The target is a calcium-binding protein from an unclassified Nostoc, possibly just one domain of it.

Target sequence: MNQPDILTDYQIGEDDLAFQKQQLGIDIFNFQKGNSGNLAGNSNVLVLLDSFPNAAAAAKAIADNNAITSDRGLFVYFNTTLGFSRVVFSQDLSDGGAISVLGNLTNQTDPANLALFSSGDFTLT

Starting minibinder sequence: SKEFEKRVKKVIKEIAKAYKETGGDIEKVKEKFKNKYSEKELLNIEDYVSKNPEKYSIEELVYFELYLAVAFNGKLPKTFKEIKEEIKALKQ

Predicted complex (target, then binder):
Amino acid sequence: MNQPDILTDYQIGEDDLAFQKQQLGIDIFNFQKGNSGNLAGNSNVLVLLDSFPNAAAAAKAIADNNAITSDRGLFVYFNTTLGFSRVVFSQDLSDGGAISVLGNLTNQTDPANLALFSSGDFTLT
Amino acid sequence: SKEFEKRVKKVIKEIAKAYKETGGDIEKVKEKFKNKYSEKELLNIEDYVSKNPEKYSIEELVYFELYLAVAFNGKLPKTFKEIKEEIKALKQ
Repeated sequence: MNQPDILTDYQIGEDDLAFQKQQLGIDIFNFQKGNSGNLAGNSNVLVLLDSFPNAAAAAKAIADNNAITSDRGLFVYFNTTLGFSRVVFSQDLSDGGAISVLGNLTNQTDPANLALFSSGDFTLT
Repeated sequence: SKEFEKRVKKVIKEIAKAYKETGGDIEKVKEKFKNKYSEKELLNIEDYVSKNPEKYSIEELVYFELYLAVAFNGKLPKTFKEIKEEIKALKQ
């Protein structure tokens, strides 16, 4: 991905989001899904089941959870302002590092559908 | 880029000015800018301002968030006061 993409038809569980290892600085994905306060460990692909008004608020919720020790990684959250879910890259998940929106999943308008994400939705190439 | 930064500043100011001139009438602002900005441009601008909130006033960012909510969500999910508090948190 270069500039933030708009994906109008992403199908959770059937499609995948592809990322380049060298662009992210990540060799392997480790997936976790849950409310931001319930996650722990060093997983670097986080699907947040709680919703946020912007990416900075979601990143702060991750950083405020002291059980999360991850560095560079991705998170997915439902944006309550925009009404759809987004994929965000963080330079440092545990310390609230610099973030960049990588994808806007504009057809993903139901926050409950985030529970359908699995590790198979994320591919490193 | 420097050119994109100038575009962001222009869009943010245009929306804020329209809210001031209409007395905060979101429907008049929405109609004034109907088809003027693409979804891609608005989302790129949103990404930029969320990373650089110090470059814009609280008022400008609140009005931009109101516009985004109506443009993408079709409704105001929050009060002006709630949006203002979110913007204050974003800035510090």

Every structure and every verdict on binding here comes from computed prediction rather than measurement.

## Tyrosine at position 80

If we change the binder's phenylalanine 80 to tyrosine, would you expect stronger or weaker binding? Neither: the prediction is comparable to before. This position in helix 5 makes no consistent contact with the target with either ring, so the added hydroxyl has no evident partner. The parent sequence, meaning the best design so far and the basis for each new variant, remains the starting one.

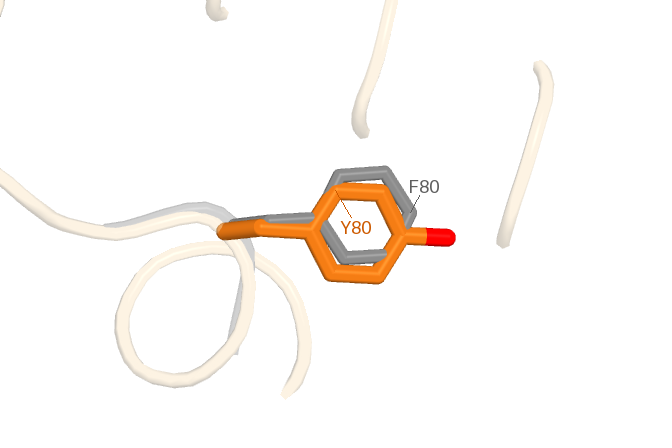
Phenylalanine 80 to tyrosine, with the old side chain in gray and the new one in orange; target residues, blue in these close-ups, are too distant to appear here. The close-ups each come from a single predicted structure, whose polar contacts are dashed; the text follows the consensus of the predictions, so the two can differ.

## Isoleucine at position 44

Is the variant that changes asparagine 44 to isoleucine a stronger binder? No, it is predicted to be weaker. Asn44, in the binder's helix 3, only grazes the target's Pro4, and with isoleucine the complex cannot be modelled reliably. So light a contact explains little, though a greasy side chain may be ill suited to the largely polar start of the target chain. Asn44 stays.

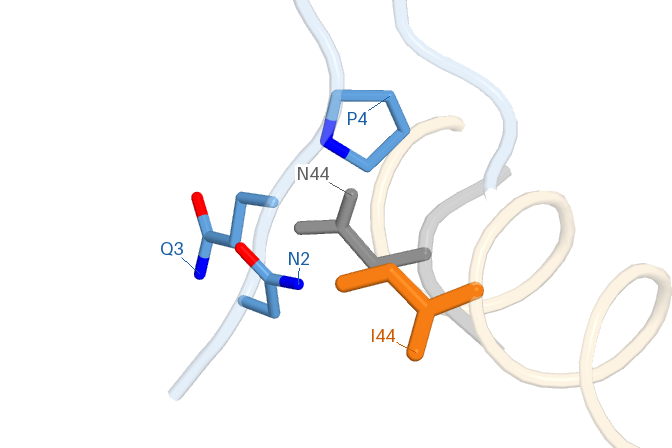
Asparagine 44 to isoleucine, beside the target's Asn2, Gln3 and Pro4.

## Asparagine at position 77

Suppose someone says that changing proline 77 to asparagine makes a better binder than the parent sequence. Do you agree? The prediction does: it binds better. Pro77, in a binder loop, only brushes the target's Thr80, whereas Asn77 hydrogen-bonds to that residue's backbone. The binder's Lys78 also gains a hydrogen bond to the target's Thr81, and its Asn44 gains one to the target's Gln3.

Proline has no hydrogen-bond donor and restricts its own backbone, so asparagine probably helps the two loops meet by supplying both a polar group and some freedom. This variant becomes the parent sequence.

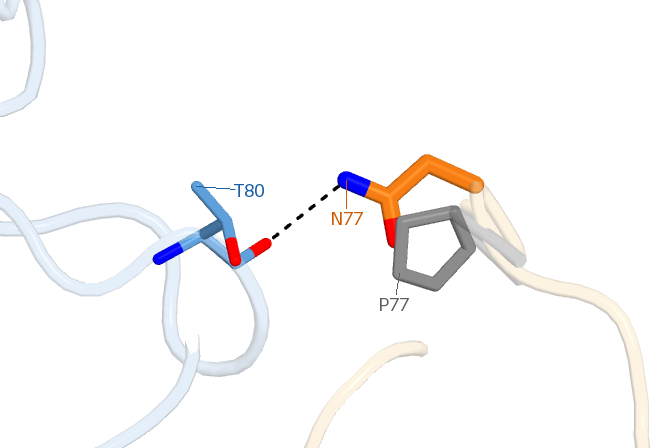
Proline 77 to asparagine, next to the target's Thr80.

## Tyrosine at position 86

Does changing glutamate 86 to tyrosine cost us anything in binding? Yes, a great deal of predicted binding is lost. Glu86, in the binder's helix 5, rests against the target's Pro53, while the tyrosine variant has no trustworthy placement on the target. Aromatic rings often stack well on proline, but here the ring may be too bulky, or the lost charge may matter. We keep Glu86.

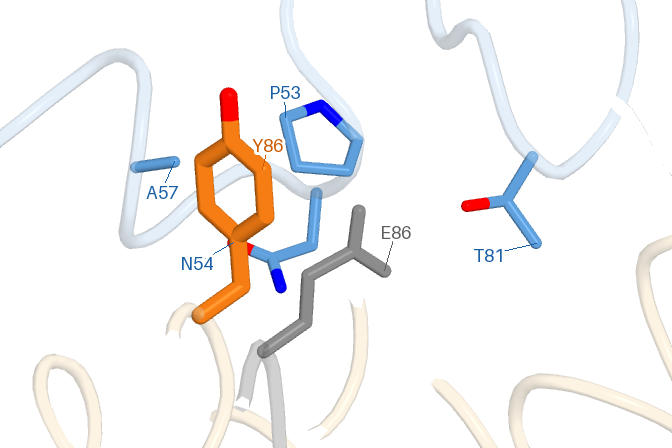
Glutamate 86 to tyrosine, with the target's Pro53, Asn54, Ala57 and Thr81.

## Asparagine at position 47

If aspartate 47 is changed to asparagine, is the result a stronger or weaker binder? Much weaker, by prediction. In the parent sequence, Asp47 of helix 3 lies against the target's Pro4, and the variant yields no dependable complex. The two side chains are nearly the same shape, which points to the negative charge as the useful feature, although a contact with proline does not show why. The change is dropped.

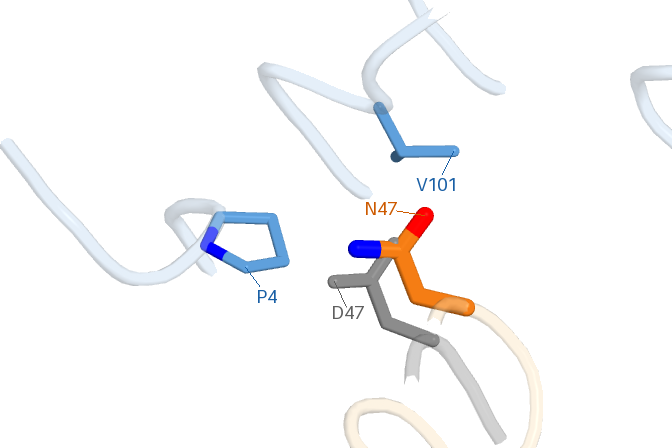
Aspartate 47 to asparagine, near the target's Pro4 and Val101.

## Tyrosine at position 78

Does changing lysine 78 to tyrosine give a stronger binder? No, the computed binding is far weaker. From its loop, the binder's Lys78 lies along the target's Thr80 and hydrogen-bonds to both Thr80 and Thr81. With tyrosine, no convincing bound arrangement emerges. A flexible chain ending in an amino group can reach neighboring oxygen atoms in a way that a rigid ring probably cannot. Lys78 remains.

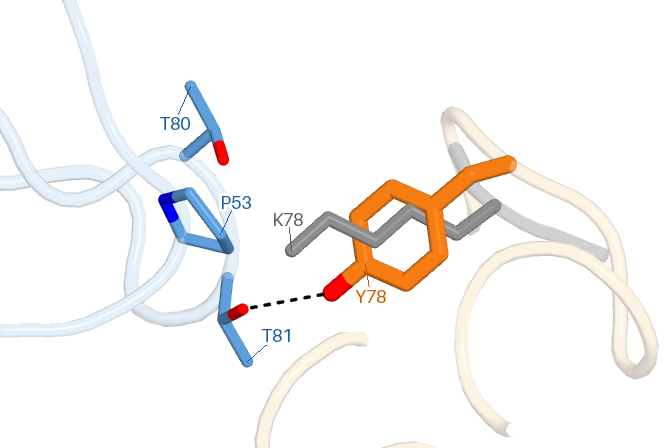
Lysine 78 to tyrosine, with the target's Pro53, Thr80 and Thr81.

## Isoleucine at position 68

Would you agree that changing leucine 68 to isoleucine improves on the parent sequence? The prediction disagrees: it binds worse. Leu68, in the binder's helix 4, sits against the target's Leu82. Ile68 keeps that contact and also touches the target's Thr81, while the binder's Lys40 meets the target's Gln3 and its Lys51 hydrogen-bonds to the backbone of the target's Ile99.

These added contacts do not account for a loss. Isoleucine branches closer to the backbone and may fit the helix less comfortably. Leucine is retained.

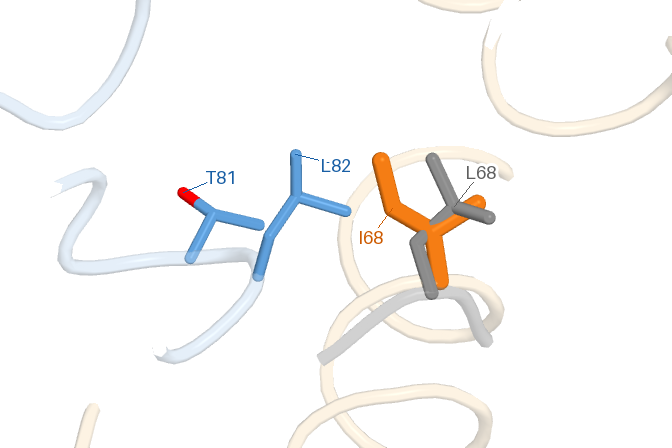
Leucine 68 to isoleucine, beside the target's Thr81 and Leu82.

## Isoleucine at position 78

Is there a price for changing lysine 78 to isoleucine? Yes, a steep one in predicted binding. Isoleucine cannot make lysine's hydrogen bonds to the target's Thr80 and Thr81, and it only skims the target's Pro53. The binder's Lys51 picks up packing and a hydrogen bond with the target's Ser100, apparently too little to compensate. Together with the tyrosine result, this suggests that the threonine pair favors lysine's long reach and charged tip, and lysine stays.

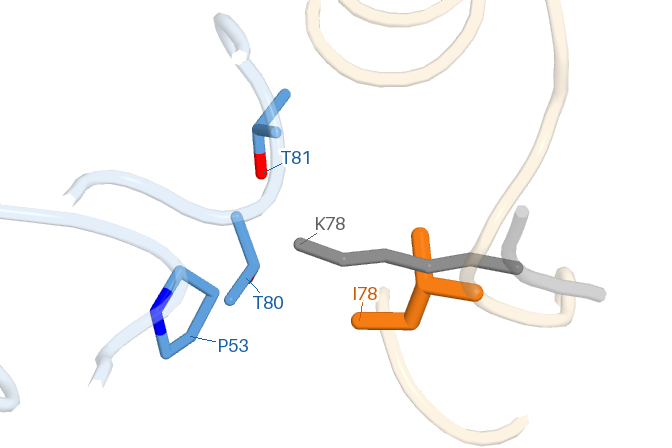
Lysine 78 to isoleucine, with the target's Pro53, Thr80 and Thr81.

## Isoleucine at position 43

Would changing leucine 43 to isoleucine strengthen or weaken binding? It is predicted to weaken it greatly. Leu43, in the binder's helix 3, nestles among the target's Ile6, Leu82, Phe84 and Asn104, a mostly hydrophobic patch built from strand and loop residues. The isoleucine variant cannot be placed with any certainty. Since the two residues are equal in size and similarly greasy, the patch seems sensitive to exact shape. Leu43 is kept.

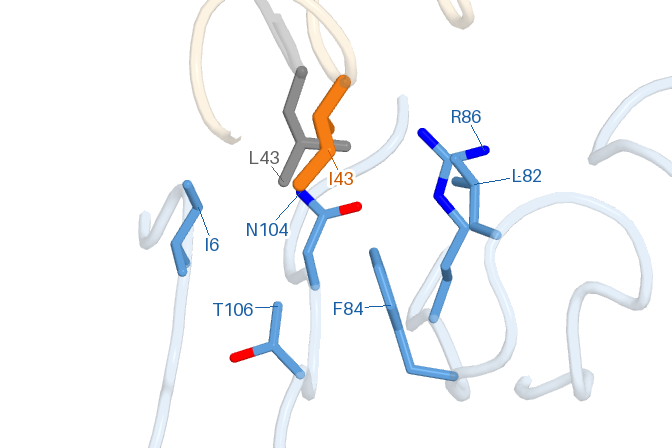
Leucine 43 to isoleucine, among the target's Ile6, Leu82, Phe84, Arg86, Asn104 and Thr106.

## Lysine at position 46

Is the variant with glutamate 46 changed to lysine a stronger binder? No, it is expected to be much weaker. Glu46, in the binder's helix 3, forms a salt bridge with Arg86 on a target strand, and with lysine there is no reliable model of the complex. The likely trouble is that reversing the charge puts one positive side chain near another, turning attraction into repulsion. The parent sequence is unchanged.

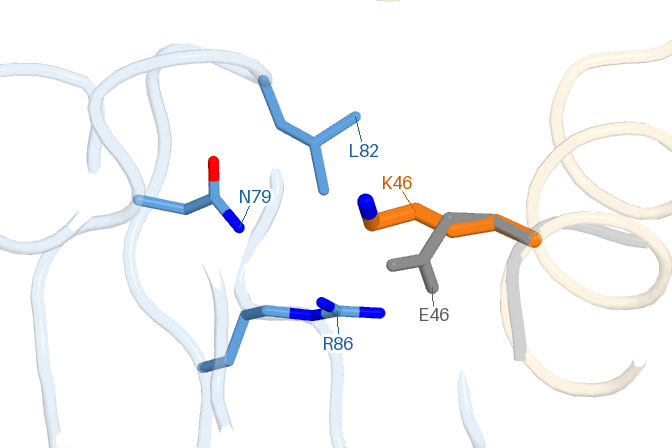
Glutamate 46 to lysine, with the variant laid onto the parent's pose beside the target's Asn79, Leu82 and Arg86.

## Arginine at position 44

Someone proposes that changing asparagine 44 to arginine makes a better binder. Are they right? Not according to the prediction, which is about equal. The binder's Asn44 now touches and hydrogen-bonds to the target's Gln3, and Arg44 keeps the touch without the bond. That bond therefore looks dispensable, and the contrast with isoleucine suggests that staying polar matters more here. With nothing gained, Asn44 stays.

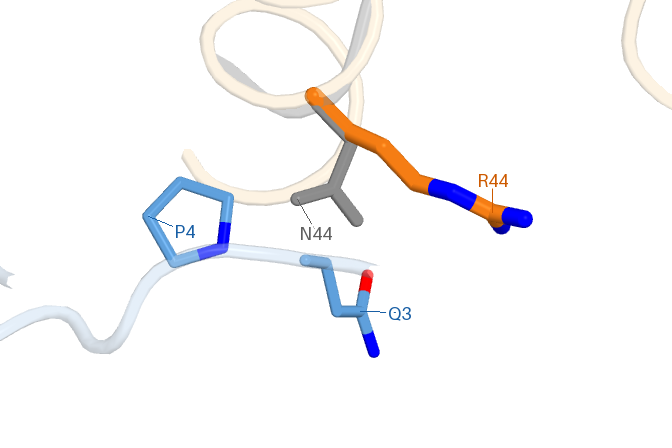
Asparagine 44 to arginine, beside the target's Gln3 and Pro4.

## Histidine at position 46

Does changing glutamate 46 to histidine cost us any binding? No, it brings a large predicted gain. In place of the salt bridge to the target's Arg86, His46 presses against the target's Asn54 and Leu82 and hydrogen-bonds to its Asn79. Meanwhile the binder's Asp47 takes over the salt bridge, its Ser50 settles against the target's Asn54, and its Lys51 hydrogen-bonds to the backbone of the target's Ile99. The bond from binder Asn44 to target Gln3 is lost.

Histidine offers a flat ring for packing and nitrogens for hydrogen bonding, and unlike lysine it is usually uncharged. It plausibly suits this partly polar, partly greasy site, while Arg86 still has an acidic partner. This variant is the new parent sequence.

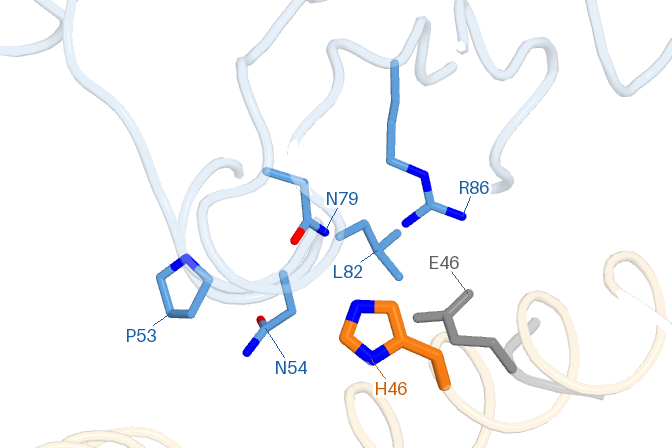
Glutamate 46 to histidine, with the target's Pro53, Asn54, Asn79, Leu82 and Arg86.

## Isoleucine at position 65

If we change glutamate 65 to isoleucine, do we get a stronger or weaker binder? A far weaker one, as modelled. Glu65, in the binder's helix 4, both touches and hydrogen-bonds to the target's Thr81. Ile65 keeps only the touch, and the binder's Leu68 loses its own contact with Thr81. Hydrocarbon seems a poor substitute for a carboxylate here, though this variant cannot separate the effects of bond, charge and shape. We keep Glu65.

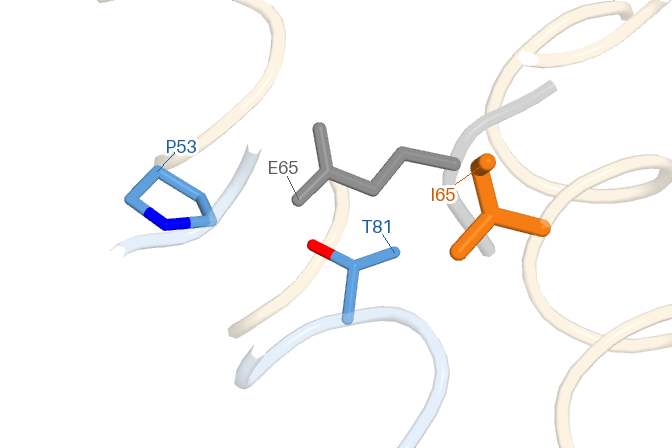
Glutamate 65 to isoleucine, near the target's Pro53 and Thr81.

## Glutamine at position 65

Does the variant that changes glutamate 65 to glutamine bind more strongly? No, it is predicted to bind much more weakly. Gln65 still lies against the target's Thr81 but makes no hydrogen bond to it, and a new contact between the binder's His46 and Thr81 does not make up the difference. Glutamine preserves glutamate's size and remains polar, so the negative charge is the likeliest missing ingredient. Glutamate stays.

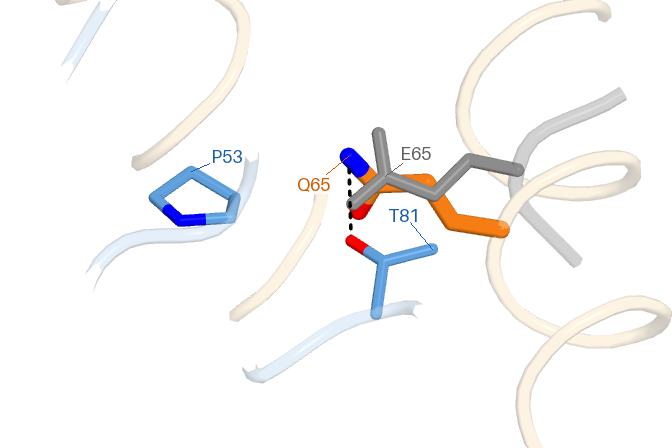
Glutamate 65 to glutamine, near the target's Pro53 and Thr81.

## Proline at position 63

Would you accept the claim that changing tyrosine 63 to proline gives a better binder? The prediction supports it: binding improves. Neither residue at this position in helix 4 keeps up any contact with the target, and the differences appear elsewhere. The binder's Asn73 and Asn77 gain hydrogen bonds to the backbone of the target's Leu82 and Thr80, respectively, and its Leu90 comes to rest on the target's Asn54. The target's Thr81 loses its hydrogen bond with binder Glu65 and its contact with binder Leu68.

Proline often disrupts helices but can be tolerated near their beginning, and it may subtly reposition this one. The contacts do not establish that mechanism. This variant becomes the parent sequence.

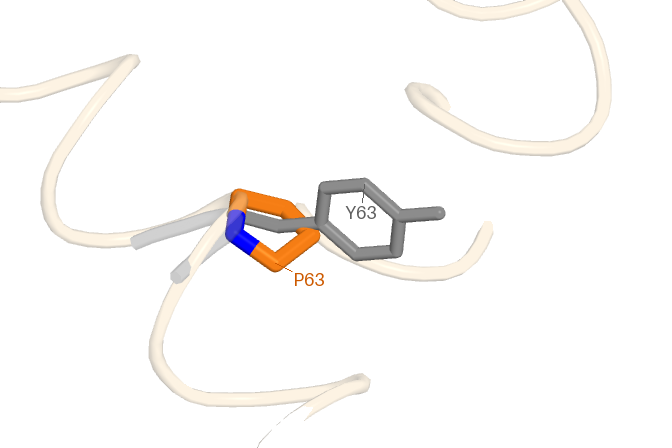
Tyrosine 63 to proline, with no target residue close enough to be drawn.

## Leucine at position 65

Do we give up any binding by changing glutamate 65 to leucine? Yes, the predicted loss is large. Glu65 now has only a glancing contact with the target's Thr81, and Leu65 has no lasting contact at all. The binder shifts on the target: its His46 loses a hydrogen bond to the backbone of the target's Pro53, and the target's Leu82 loses both the packing of binder Leu68 and the backbone bond from binder Asn73.

The bond to Thr81 is already absent in the parent sequence, so it cannot be the whole reason glutamate matters. Every replacement tried here removes the charge, which may help hold the binder's shape or orientation. Glu65 is retained.

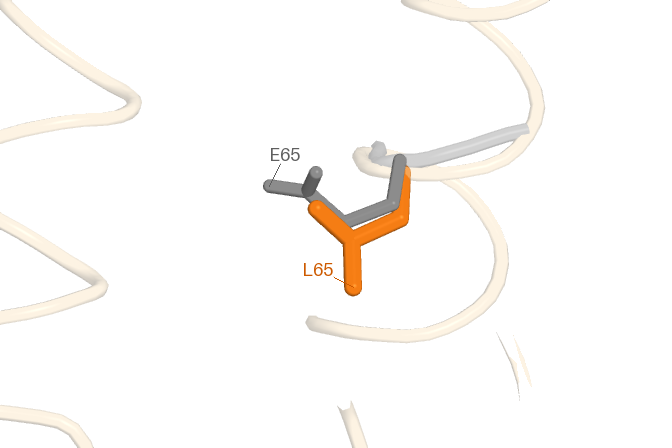
Glutamate 65 to leucine, with the old binder laid onto the new pose and no target residue close enough to be drawn.

## Leucine at position 72

If phenylalanine 72 is changed to leucine, would you call the result stronger or weaker? Far weaker, in the prediction. Phe72, in the binder's helix 4, covers the target's Leu82 and Phe84, whereas Leu72 hardly reaches Leu82. The binder's Leu68 also leaves Leu82, and its Asn73 loses its bonds to the backbone of the target's Thr81 and Leu82.

The binder's His46, Glu65 and Leu68 gain contacts with Thr81, without rescuing the result. The broad ring probably fills this hydrophobic patch and holds its neighbors in place, so Phe72 stays.

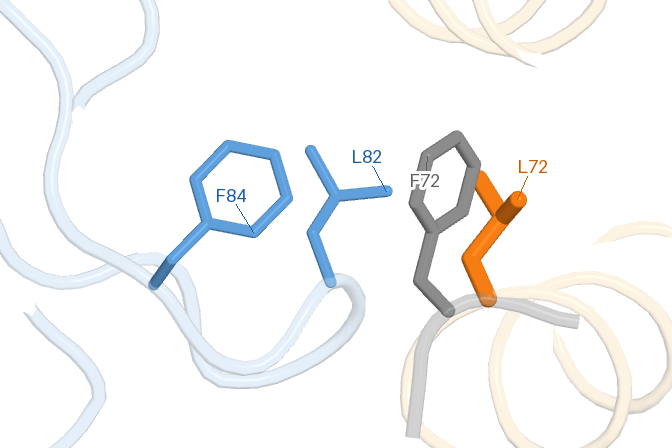
Phenylalanine 72 to leucine, against the target's Leu82 and Phe84.

## Glutamate at position 46

Is the variant that returns histidine 46 to glutamate a stronger binder? No, its predicted binding is much weaker. Glu46 recovers the salt bridge with the target's Arg86, but gives up histidine's packing on the target's Asn54 and Leu82 and its hydrogen bonds to Asn79 and the Pro53 backbone. The binder's Asp47 loses its salt bridge, and its Ser50 and Leu90 part from Asn54. The advantage of histidine thus holds with Pro63 present, probably because it lets both positions 46 and 47 engage the target. His46 is kept.

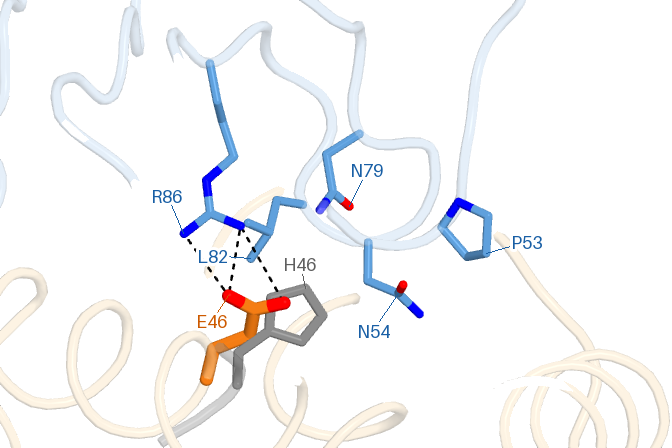
Histidine 46 to glutamate, with the target's Pro53, Asn54, Asn79, Leu82 and Arg86.

## What the predictions favor

The best design carries proline 77 to asparagine, glutamate 46 to histidine and tyrosine 63 to proline. It is predicted to bind far better than the starting design, with a confidently modelled interface.

Final sequence: SKEFEKRVKKVIKEIAKAYKETGGDIEKVKEKFKNKYSEKELLNIHDYVSKNPEKYSIEELVPFELYLAVAFNGKLNKTFKEIKEEIKALKQ

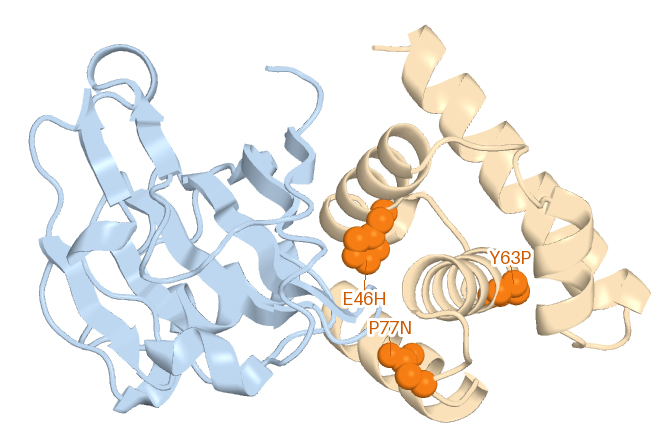
The whole final complex, with the target in pale blue, the binder in pale orange and the side chains that differ from the start as orange spheres.

The predictions favor a closely fitted hydrophobic center over the target's Leu82 and Phe84, with leucine at binder positions 43 and 68 and phenylalanine at 72. Beside it, they favor histidine at 46 to join the target's Pro53, Asn54, Asn79 and Leu82, and aspartate at 47 to pair with the target's Arg86. The target's loop from Thr80 to Leu82 is best met by hydrogen bonds, supplied by the binder's Asn73, Asn77 and Lys78.

Around the edge, the preferred binder residues are glutamate at 65, glutamate at 86 against the target's Pro53, and a polar residue at 44, with Pro63 apparently helping from a distance. The predictions argue against isoleucine in place of the central leucines, a smaller side chain at 72, lysine or glutamate at 46, a ring or short greasy side chain at 78, and replacements that remove the negative charge at 47, 65 or 86.